# Designing a minibinder for a strand edge on an acyl-CoA thioesterase

An exposed β-strand poses a double chemical problem. Its backbone needs precisely aligned hydrogen-bond partners, while the greasy and charged side chains around it each need suitable neighbours. This site on an acyl-CoA thioesterase from Micrococcales presents such a strand beside a helix, and the binder is a 74-residue miniprotein. All structures and outcomes here are computed predictions, and none comes from an assay.

Target sequence: MDSTSAQDQARPAGTAAPGAAAPEAAAGMFTCVLPLRWSDQDLNGHVNNARIVTLMEEARVLWLNRQAASAGVGSFSDPKVVASLNVEYRRPVEYDRQLEMELWISRIGSRSFTIAYRALQSGEACFTGSTVLVPLDPAAGTSRTLQPAETDYLSRYLSPTEPPR

Starting binder: MRRLKRFFRERGGFPVTVNIRNPDGSRQELLAIQFAEHPEVLGDLDSITPEEALERMLQSDDPALVAAAEEFLS

Computed backbone of the complex, before any changes:
């Protein structure tokens, strides 16, 4: 029995709406598990900063360019520019374990939005991060206003602060 | 580095600074650049030379970065 209201502003963990396809609204986050390669490590056996940036990109592509786009918001396949990128390490990322990524939206603007990231190995946080994304008009190559469908979708994952684990 | 950043901005490239905070409180700033939506980290912002940045771009798996570096050198 699903009791989640469509009126929720902060993204609480909710259940899927009755009789509908099960969106990710229940978790309030997009999650994925990313493989790590032996070549991702530095001389100390830790995954280097350049690879962290690549892993963050891979996660948001899986979310927005694939899952969200195939779920009916096709404009998320359009180009987007990273205007800001931040990483805060809690501990080094180890290459010999899987990396679990949790993504949500920390801010929605008129022409940009912020993805927040939490990366875990064996249930412990390795880093948090953020990217400010600016969607482009594919014809003009300049920034554009978010479409209502995009804003509605991103709102389902909006949490201005880091969700508890 | 100013000329390289300006060159790419004028041609639709987007230099971005990757801000790193480590558990010991130290910080790093890395230079990354993007043309095809994929930021490629080139190296430490404070120490990377234009020659090192271009060398890193030429080695990228992103054809847009390789093409941009080749254009700068031509």
């Amino acid at each position: 029995m699903d009791s989640t209201s469509a009126q929720d502003q902060a993204r609480p963990a909710g259940t899927a709406a009755p009789g509908a396809a099960a969106p990710e609204a229940a978790a309030g986050m997009f999650t994925c598990v990313l493989p790590l390669r032996w070549s991702d490590q530095d001389l100390n056996g830790h995954v280097n900063n350049a690879r962290i940036v690549t892993l963050m990109e891979e996660a948001r592509v899986l979310w927005l360019n694939r899952q969200a786009a195939s779920a009916g918001v096709g404009s998320f396949s359009d180009p987007k520019v990273v205007a800001s990128l931040n990483v805060e390490y809690r501990r080094p990322v180890e290459y010999d374990r899987q990396l679990e990524m949790e993504l949500w939206i920390s801010r929605i603007g008129s022409r940009s939005f912020t993805i927040a990231y939490r990366a875990l190995q064996s249930g412990e946080a390795c880093f948090t991060g953020s990217t400010v994304l600016v969607p482009l008009d594919p014809a003009a190559g300049t920034s554009r206003t978010l479409q209502p469908a995009e804003t509605d979708y991103l709102s389902r994952y909006l949490s201005p602060t880091e969700p508890p684990r | 580095m100013r000329r390289l950043k300006r060159f790419f901005r004028e041609r639709g490239g987007f230099p971005v600074t990757v801000n790193i905070r480590n558990p010991d409180g130290s910080r790093q700033e890395l230079l990354a650049i993007q043309f095809a939506e994929h930021p490629e980290v080139l190296g430490d912002l404070d120490s990377i030379t234009p020659e090192e940045a271009l060398e890193r771009m030429l080695q990228s798996d992103d054809p847009a970065l390789v093409a941009a570096a080749e254009e700068f050198l031509s």

At the start, binder Asn19 and Arg21 in the first strand pair with the backbone of target Leu85, Val87 and Tyr89. The binder's second and third strands reach toward target Val82 and the helix bearing Val53 and Glu57. Each variant changes the best design so far and is compared with it.

## The strand edge and its flanks

What do F14Y, T17N and L30K do? Binder Phe14 rests on target Val81, Thr17 grazes target Leu85, and Leu30 lies against target Asn49.

The variant ranks lower. Tyr14 and Asn17 keep similar contacts, but Lys30 hardly reaches Asn49, and binder Ile20 leaves target Val87. Looser packing may be the cause.

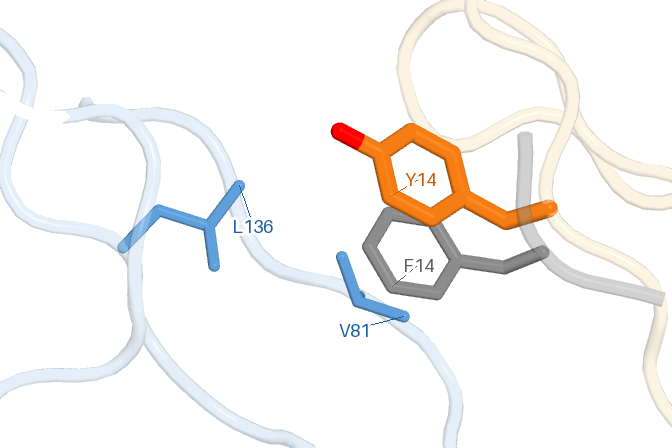
F14Y is shown near target Val81 and Leu136, with the old side chain gray, the new one orange and target residues blue. Throughout, dashed lines are the polar contacts of just the one model drawn; some don't hold up in repeat predictions, and the text doesn't count them.

How do the loop changes P23L and E37D fare? Binder Pro23 touches target Tyr89 and Arg90, while Glu37 meets target Pro79 and hydrogen-bonds to the Lys80 backbone.

Computed binding goes up, and both changes are kept. Leu23 extends the contact to target Arg91 and Pro92, Asp37 preserves the glutamate's contacts, and binder Gln34 gains a bond to the Lys80 backbone. Either leucine's reach or that bond could contribute.

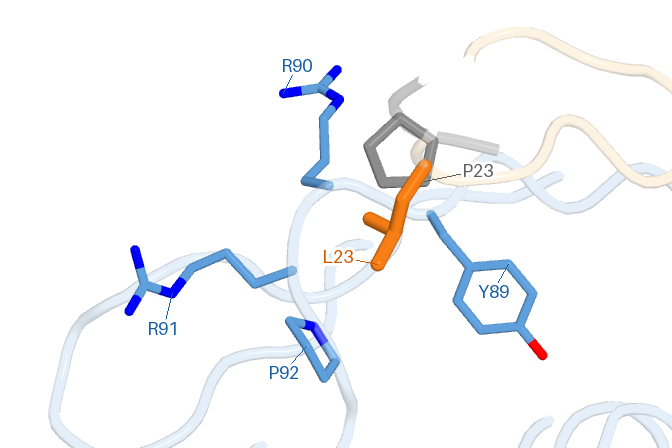
P23L is shown with target Tyr89, Arg90, Arg91 and Pro92.

What follows from Q34I with D37Q? Binder Gln34, in the second strand, bonds to the backbone of target Lys80 and Val82 and lies against Val81 and Val82. Binder Asp37 meets target Pro79 and Lys80.

The predicted loss is large, and the model cannot place the binder reliably. Isoleucine's side chain cannot hydrogen-bond, which suggests a cause, but there are no dependable contacts to check.

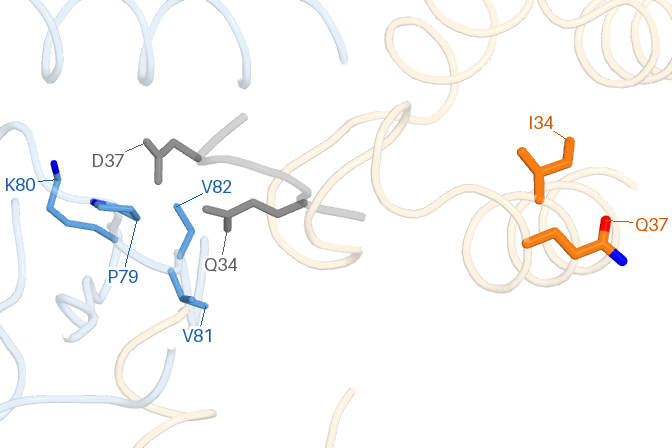
Q34I and D37Q are laid onto the earlier design's pose, beside target Pro79, Lys80, Val81 and Val82.

## The patch between target Val53 and Val82

What about I20V, A36G and P39I? Binder Ile20 touches target Asn49, Val87 and Tyr89, loop residue Ala36 has no lasting contact, and Pro39 in the third strand sits on target Val82.

This variant ranks higher and becomes the best design so far. Ile39 spans target Val53 and Val82, and its backbone bonds to target Glu57. Val20 gives up Val87, Gly36 stays clear, and binder His38 fits less closely against Glu57. Position 39 plausibly helps, since isoleucine has the backbone NH that proline lacks, though the changes come together.

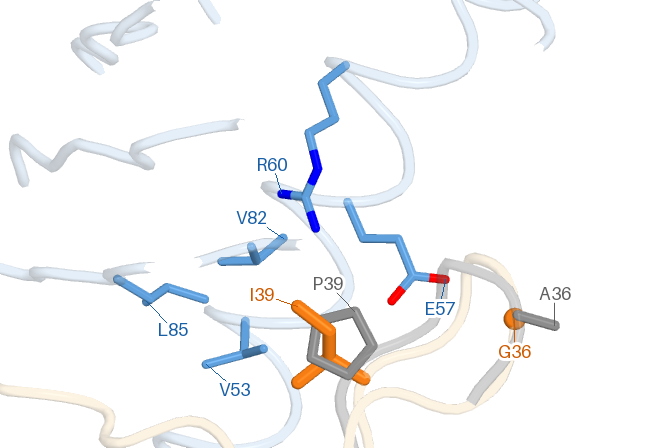
P39I and A36G are shown with target Val53, Glu57, Arg60, Val82 and Leu85.

Where do F14M, R21Y and I39N lead? Binder Phe14 touches target Val81, Arg21 pairs with the target strand beside Glu88, and Ile39 bridges target Val53 and Val82.

The result is less likely to bind, by the model. Tyr21 preserves the pairing, but Met14 loses Val81, and Asn39 trades the valines for another hydrogen bond to target Glu57. That bond apparently does not repay the lost nonpolar contact.

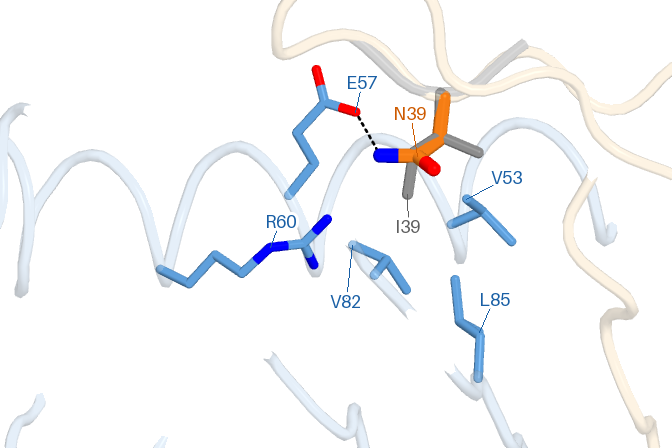
I39N is shown among target Val53, Glu57 and Val82.

What if L23P and I39P restore the prolines? Binder Leu23 runs along target Tyr89 to Pro92, and Ile39 covers the valines while bonding to target Glu57.

Computed binding goes down. Pro23 misses Pro92, Pro39 keeps the valines without the Glu57 bond, and binder Gln34 loses its bond to target Lys80. This suggests that the backbone at 39 matters alongside the side chain, although position 23 may share the cost.

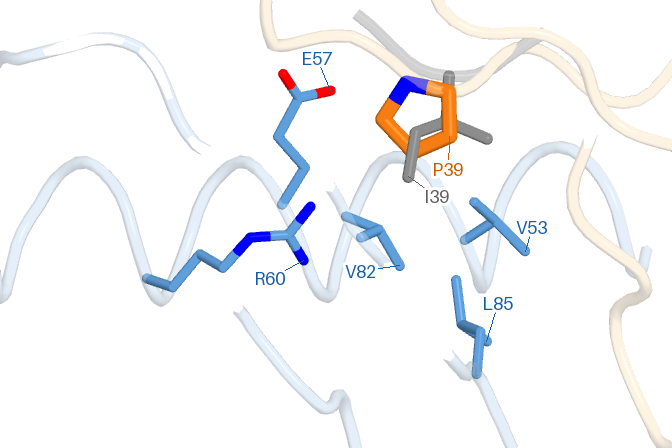
I39P is shown among target Val53, Glu57 and Val82.

## Along the paired strand toward target Pro92

How does the first strand take V16F, V20L and R21F? Binder Val16 skims target Val82 and Leu85, Val20 touches target Asn49 and Tyr89, and Arg21 lies against target Glu88.

The variant ranks lower. Phe16 makes firmer contact, Leu20 adds target Val87, and Phe21 keeps the pairing. However, binder Leu30 leaves Asn49, Gln34 loosens against Val82, and His38 loses its hydrogen bond to target Glu57. Extra bulk here may disturb the fit elsewhere.

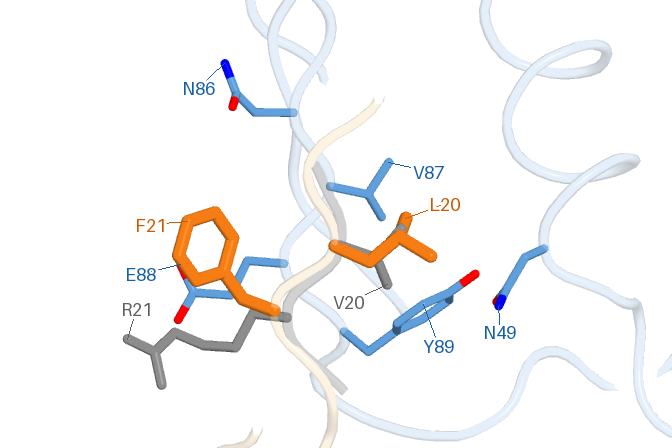
R21F and V20L are shown with target Asn49, Val87, Glu88 and Tyr89.

What comes of T17M, L23Y and H38R? Binder Thr17 brushes target Leu85, Leu23 covers target Tyr89 to Pro92, and His38 in the third strand hydrogen-bonds to target Glu57.

They bring a predicted loss. Met17 remains peripheral and Tyr23 covers the same stretch, but Arg38 bonds to Glu57 only through its backbone. Binder Val18 and Val20 also lose target Val53 and Asn49, respectively. A positive charge seems not to replace histidine's fit.

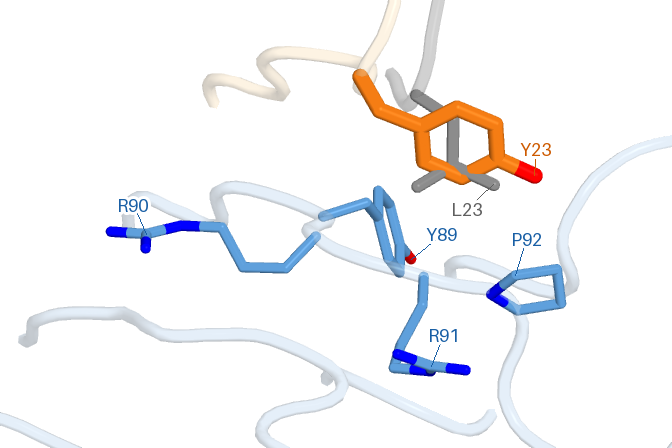
L23Y is shown against target Tyr89 through Pro92.

What is the effect of T17F and N22Y? Binder Thr17 and Asn22, in the first strand, only graze target Leu85 and Tyr89, respectively.

Computed binding is about level, and neither change is kept. Phe17 pairs with the Leu85 backbone, and Tyr22 rests on Tyr89 and bonds to target Asn49. Packing lost at binder Val18, Asn19 and Gln34 may offset these additions.

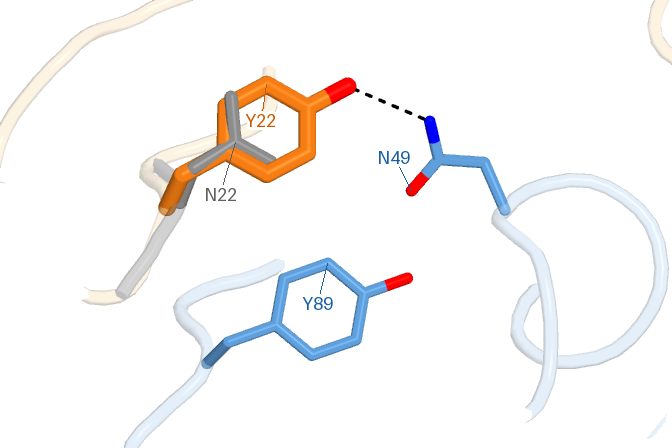
N22Y is shown with target Asn49 and Tyr89.

What happens when V20I, L23P and D37E bring back starting residues? Binder Val20 touches target Asn49 and Tyr89, Leu23 reaches target Pro92, and Asp37 now just skims target Glu57 and Asn65.

The rank is essentially unchanged, so the best design so far stands. Pro23 gives up target Arg91 and Pro92, while Ile20 regains target Val87 and Glu37 bonds to Asn65. Contacts elsewhere can apparently make up for a shorter reach at 23.

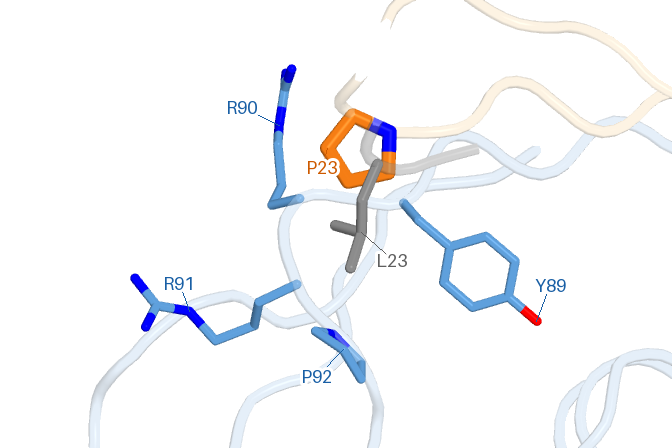
L23P is shown beside target Tyr89 through Pro92.

How do L23M, Q34F and D37R compare? Binder Leu23 lines the target loop, Gln34 bonds to the backbone of target Lys80 and Val82, and Asp37 makes only glancing contact.

By the model, this variant is less likely to bind. Met23 keeps the loop contacts and Arg37 stays marginal. Phe34 lies along target Lys80 to Val82 without hydrogen bonds, which is the likeliest cost.

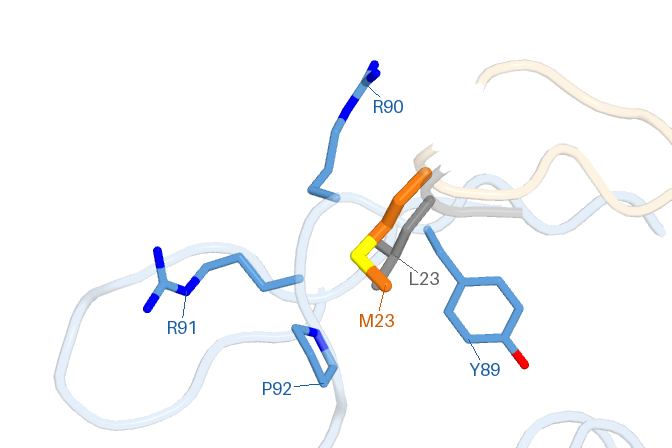
L23M is shown beside target Tyr89 through Pro92.

And V18A, L23P and H38F? Binder Val18 in the first strand nestles against target Val53 and Leu85, Leu23 lines the target loop, and His38 bonds to target Glu57.

Computed binding goes down sharply. Ala18 scarcely reaches its neighbours, Pro23 misses target Arg91 and Pro92, and Phe38 holds Glu57 only by its backbone. Since Pro23 is tolerated in another combination, suspicion falls more on positions 18 and 38.

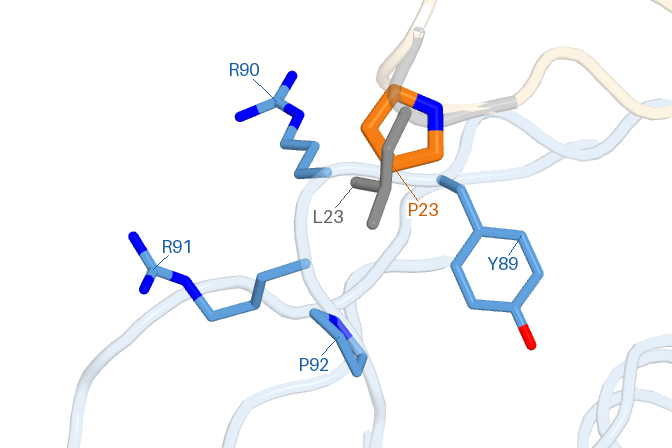
L23P is shown with target Tyr89, Arg90, Arg91 and Pro92.

## Around target Lys80, Val81 and Val82

What do F14H, F35A and A68L bring? Binder Phe14 rests on target Val81, while Phe35 in the second strand and Ala68 in the third helix make no consistent target contact.

They give a predicted gain, and all are carried forward. His14 still touches Val81, Ala35 and Leu68 stay off the target, and binder His38 settles against target Glu57. These contacts do little to explain the gain, which might arise within the binder's own fold.

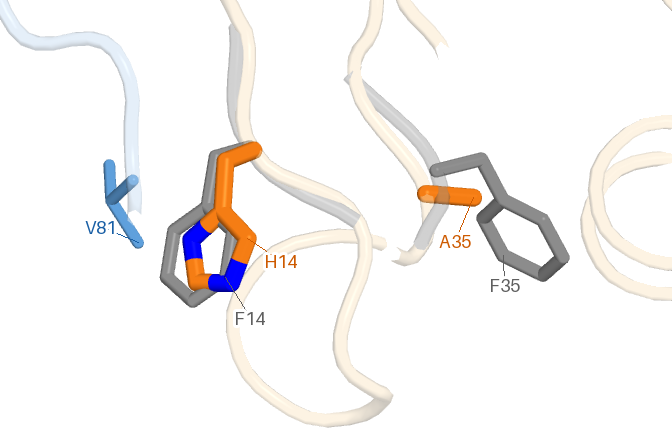
F14H and F35A are shown with target Val81.

How does the design respond to R21E, L23F and Q34N? Binder Arg21 lies against target Glu88, Leu23 lines the target loop, and Gln34 bonds to target Lys80 and Val82.

It ranks lower. Phe23 keeps the loop contacts, and Glu21 stays paired but puts a negative charge near Glu88. The shorter Asn34 bonds to Val82 alone. Repulsion and lost reach are both plausible causes.

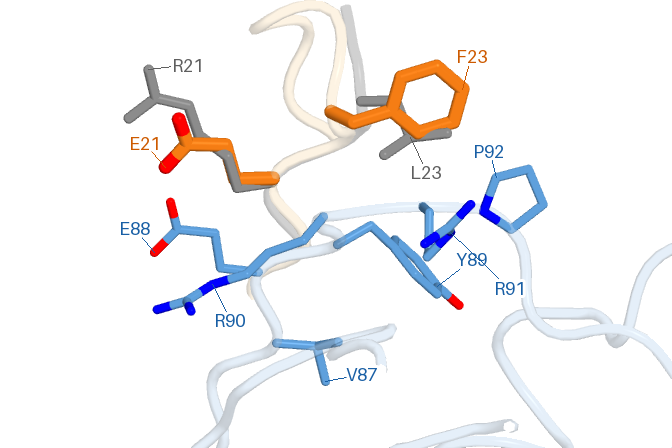
L23F and R21E are shown along target Val87 through Pro92.

What results from L30N, Q34E and V41S? Binder Leu30 touches target Asn49, Gln34 holds the target backbone, and Val41 in the third strand covers target Ala50 and Val53.

A large predicted loss follows. Asn30 loses steady contact, Ser41 retains only Ala50, and Glu34 keeps the bond to target Val82 but not Lys80. Stripping nonpolar cover from the helix probably compounds the loss of glutamine's hydrogen-bond donor.

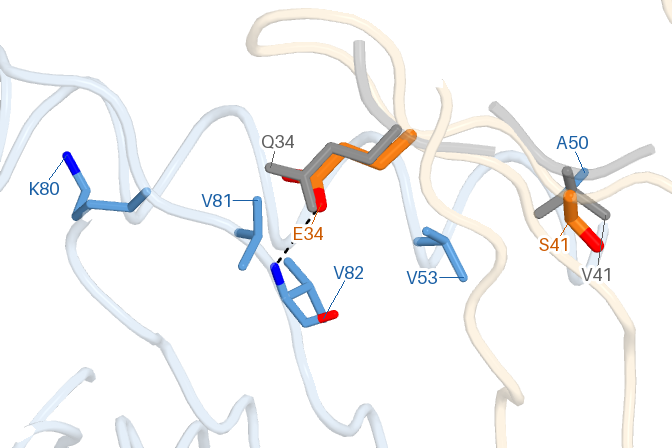
Q34E and V41S are shown with target Ala50, Val53 and Lys80 through Val82.

What does Q34I do alongside D37H? Binder Gln34 bonds to target Lys80 and Val82, and Asp37 now hydrogen-bonds to target Asn65.

Computed binding goes down. The binder shifts position, with Ile34 touching only Val82, His37 meeting target Pro79, and binder Ile39 leaving Val82. Glutamine's bonds may help fix the binder's orientation.

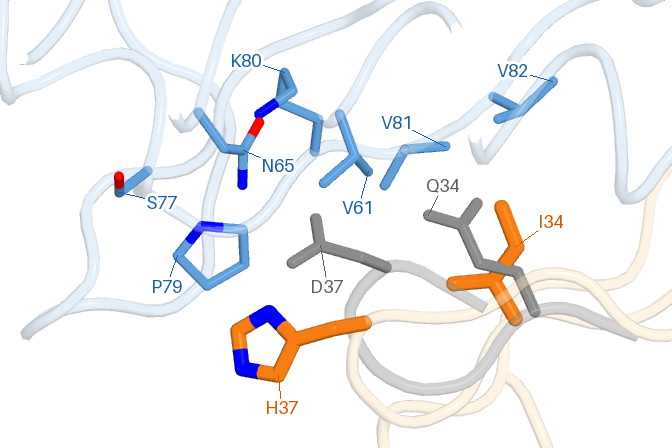
D37H and Q34I are shown with target Asn65 and Pro79 through Val82.

Where do N19L, Q34Y and V41W leave the design? Binder Asn19 pairs with the target strand and bonds to its Asn86, Gln34 holds the target backbone, and Val41 covers target Ala50 and Val53.

It is far less likely to bind, by the model. Leu19 stays paired but loses the Asn86 bond, Tyr34 merely touches target Val82, and Trp41 finds no stable contact. Lost hydrogen bonds and an oversized residue at 41 could both contribute.

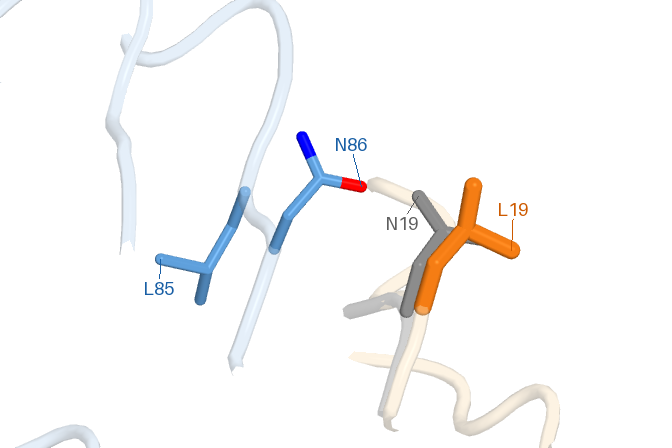
N19L is shown with target Leu85 and Asn86.

What about R21Q, Q34R and H38R? Binder Arg21 lies against target Glu88, Gln34 bonds to target Lys80 and Val82, and His38 touches and bonds to target Glu57.

The variant ranks far lower. Gln21 preserves the old contacts. Arg34 keeps the Lys80 bond but loses Val82 and approaches target Arg60, while Arg38 holds Glu57 only through its backbone. Charge repulsion probably adds to a poorer fit.

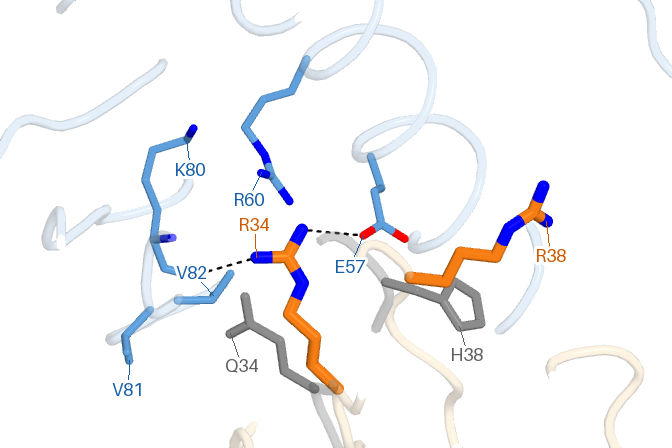
Q34R and H38R are shown with target Glu57, Arg60 and Lys80 through Val82.

How do E29Q, Q34N and I39P fare? Binder Glu29 in the second strand has no regular target partner, Gln34 bonds to target Lys80 and Val82, and Ile39 spans target Val53 and Val82 while bonding to Glu57.

The outcome is a predicted loss. Gln29 stays clear, Asn34 keeps only the Val82 bond, and Pro39 retains the valines without the Glu57 bond. Binder Asp37 also lets go of target Asn65, so missing hydrogen bonds are a reasonable explanation.

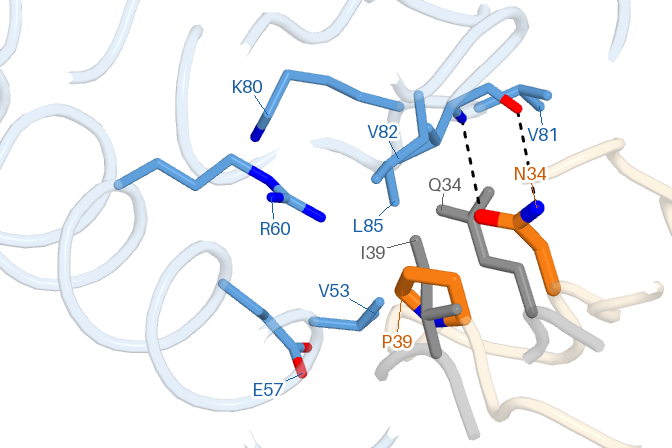
I39P and Q34N are shown with target Val53, Glu57, Lys80 and Val82.

## The interface as a whole

The best design overall carries F14H, I20V, P23L, F35A, A36G, E37D, P39I and A68L. It ranks far higher than the start, and its interface is predicted with confidence.

Final binder: MRRLKRFFRERGGHPVTVNVRNLDGSRQELLAIQAGDHIEVLGDLDSITPEEALERMLQSDDPALVALAEEFLS

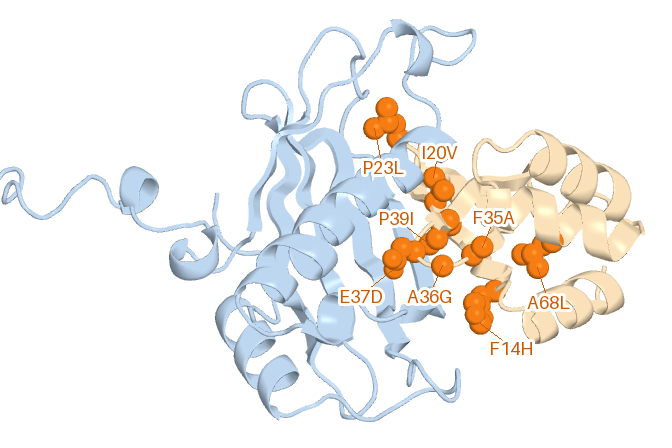
The final complex is shown with the target pale blue, the binder pale orange and side chains that differ from the start as orange spheres.

The predictions favor a binder strand paired through positions 19 and 21 with target Leu85, Val87 and Tyr89, with asparagine at 19 also bonding to target Asn86. Around it they favor medium-sized nonpolar side chains: Val18, Ile39 and Val41 around target Val53, Leu30 on target Asn49, valine or isoleucine at 20, and Leu23 along the target loop, where proline can be tolerated. Binder His14 covers target Val81.

The favored polar contacts depend on exact reach: binder Gln34 to the backbone of target Lys80 and Val82, and binder His38 and the backbone at 39 to target Glu57. Every variant that replaces Gln34 or His38 ranks lower, although always with other changes present, so these preferences remain inferences.

The predictions argue against small or polar residues on the nonpolar patch, added bulk at 16, 20 and 21 together, and tryptophan at 41. They also disfavor like charges, whether an acid at 21 beside target Glu88 or arginine at 34 near target Arg60.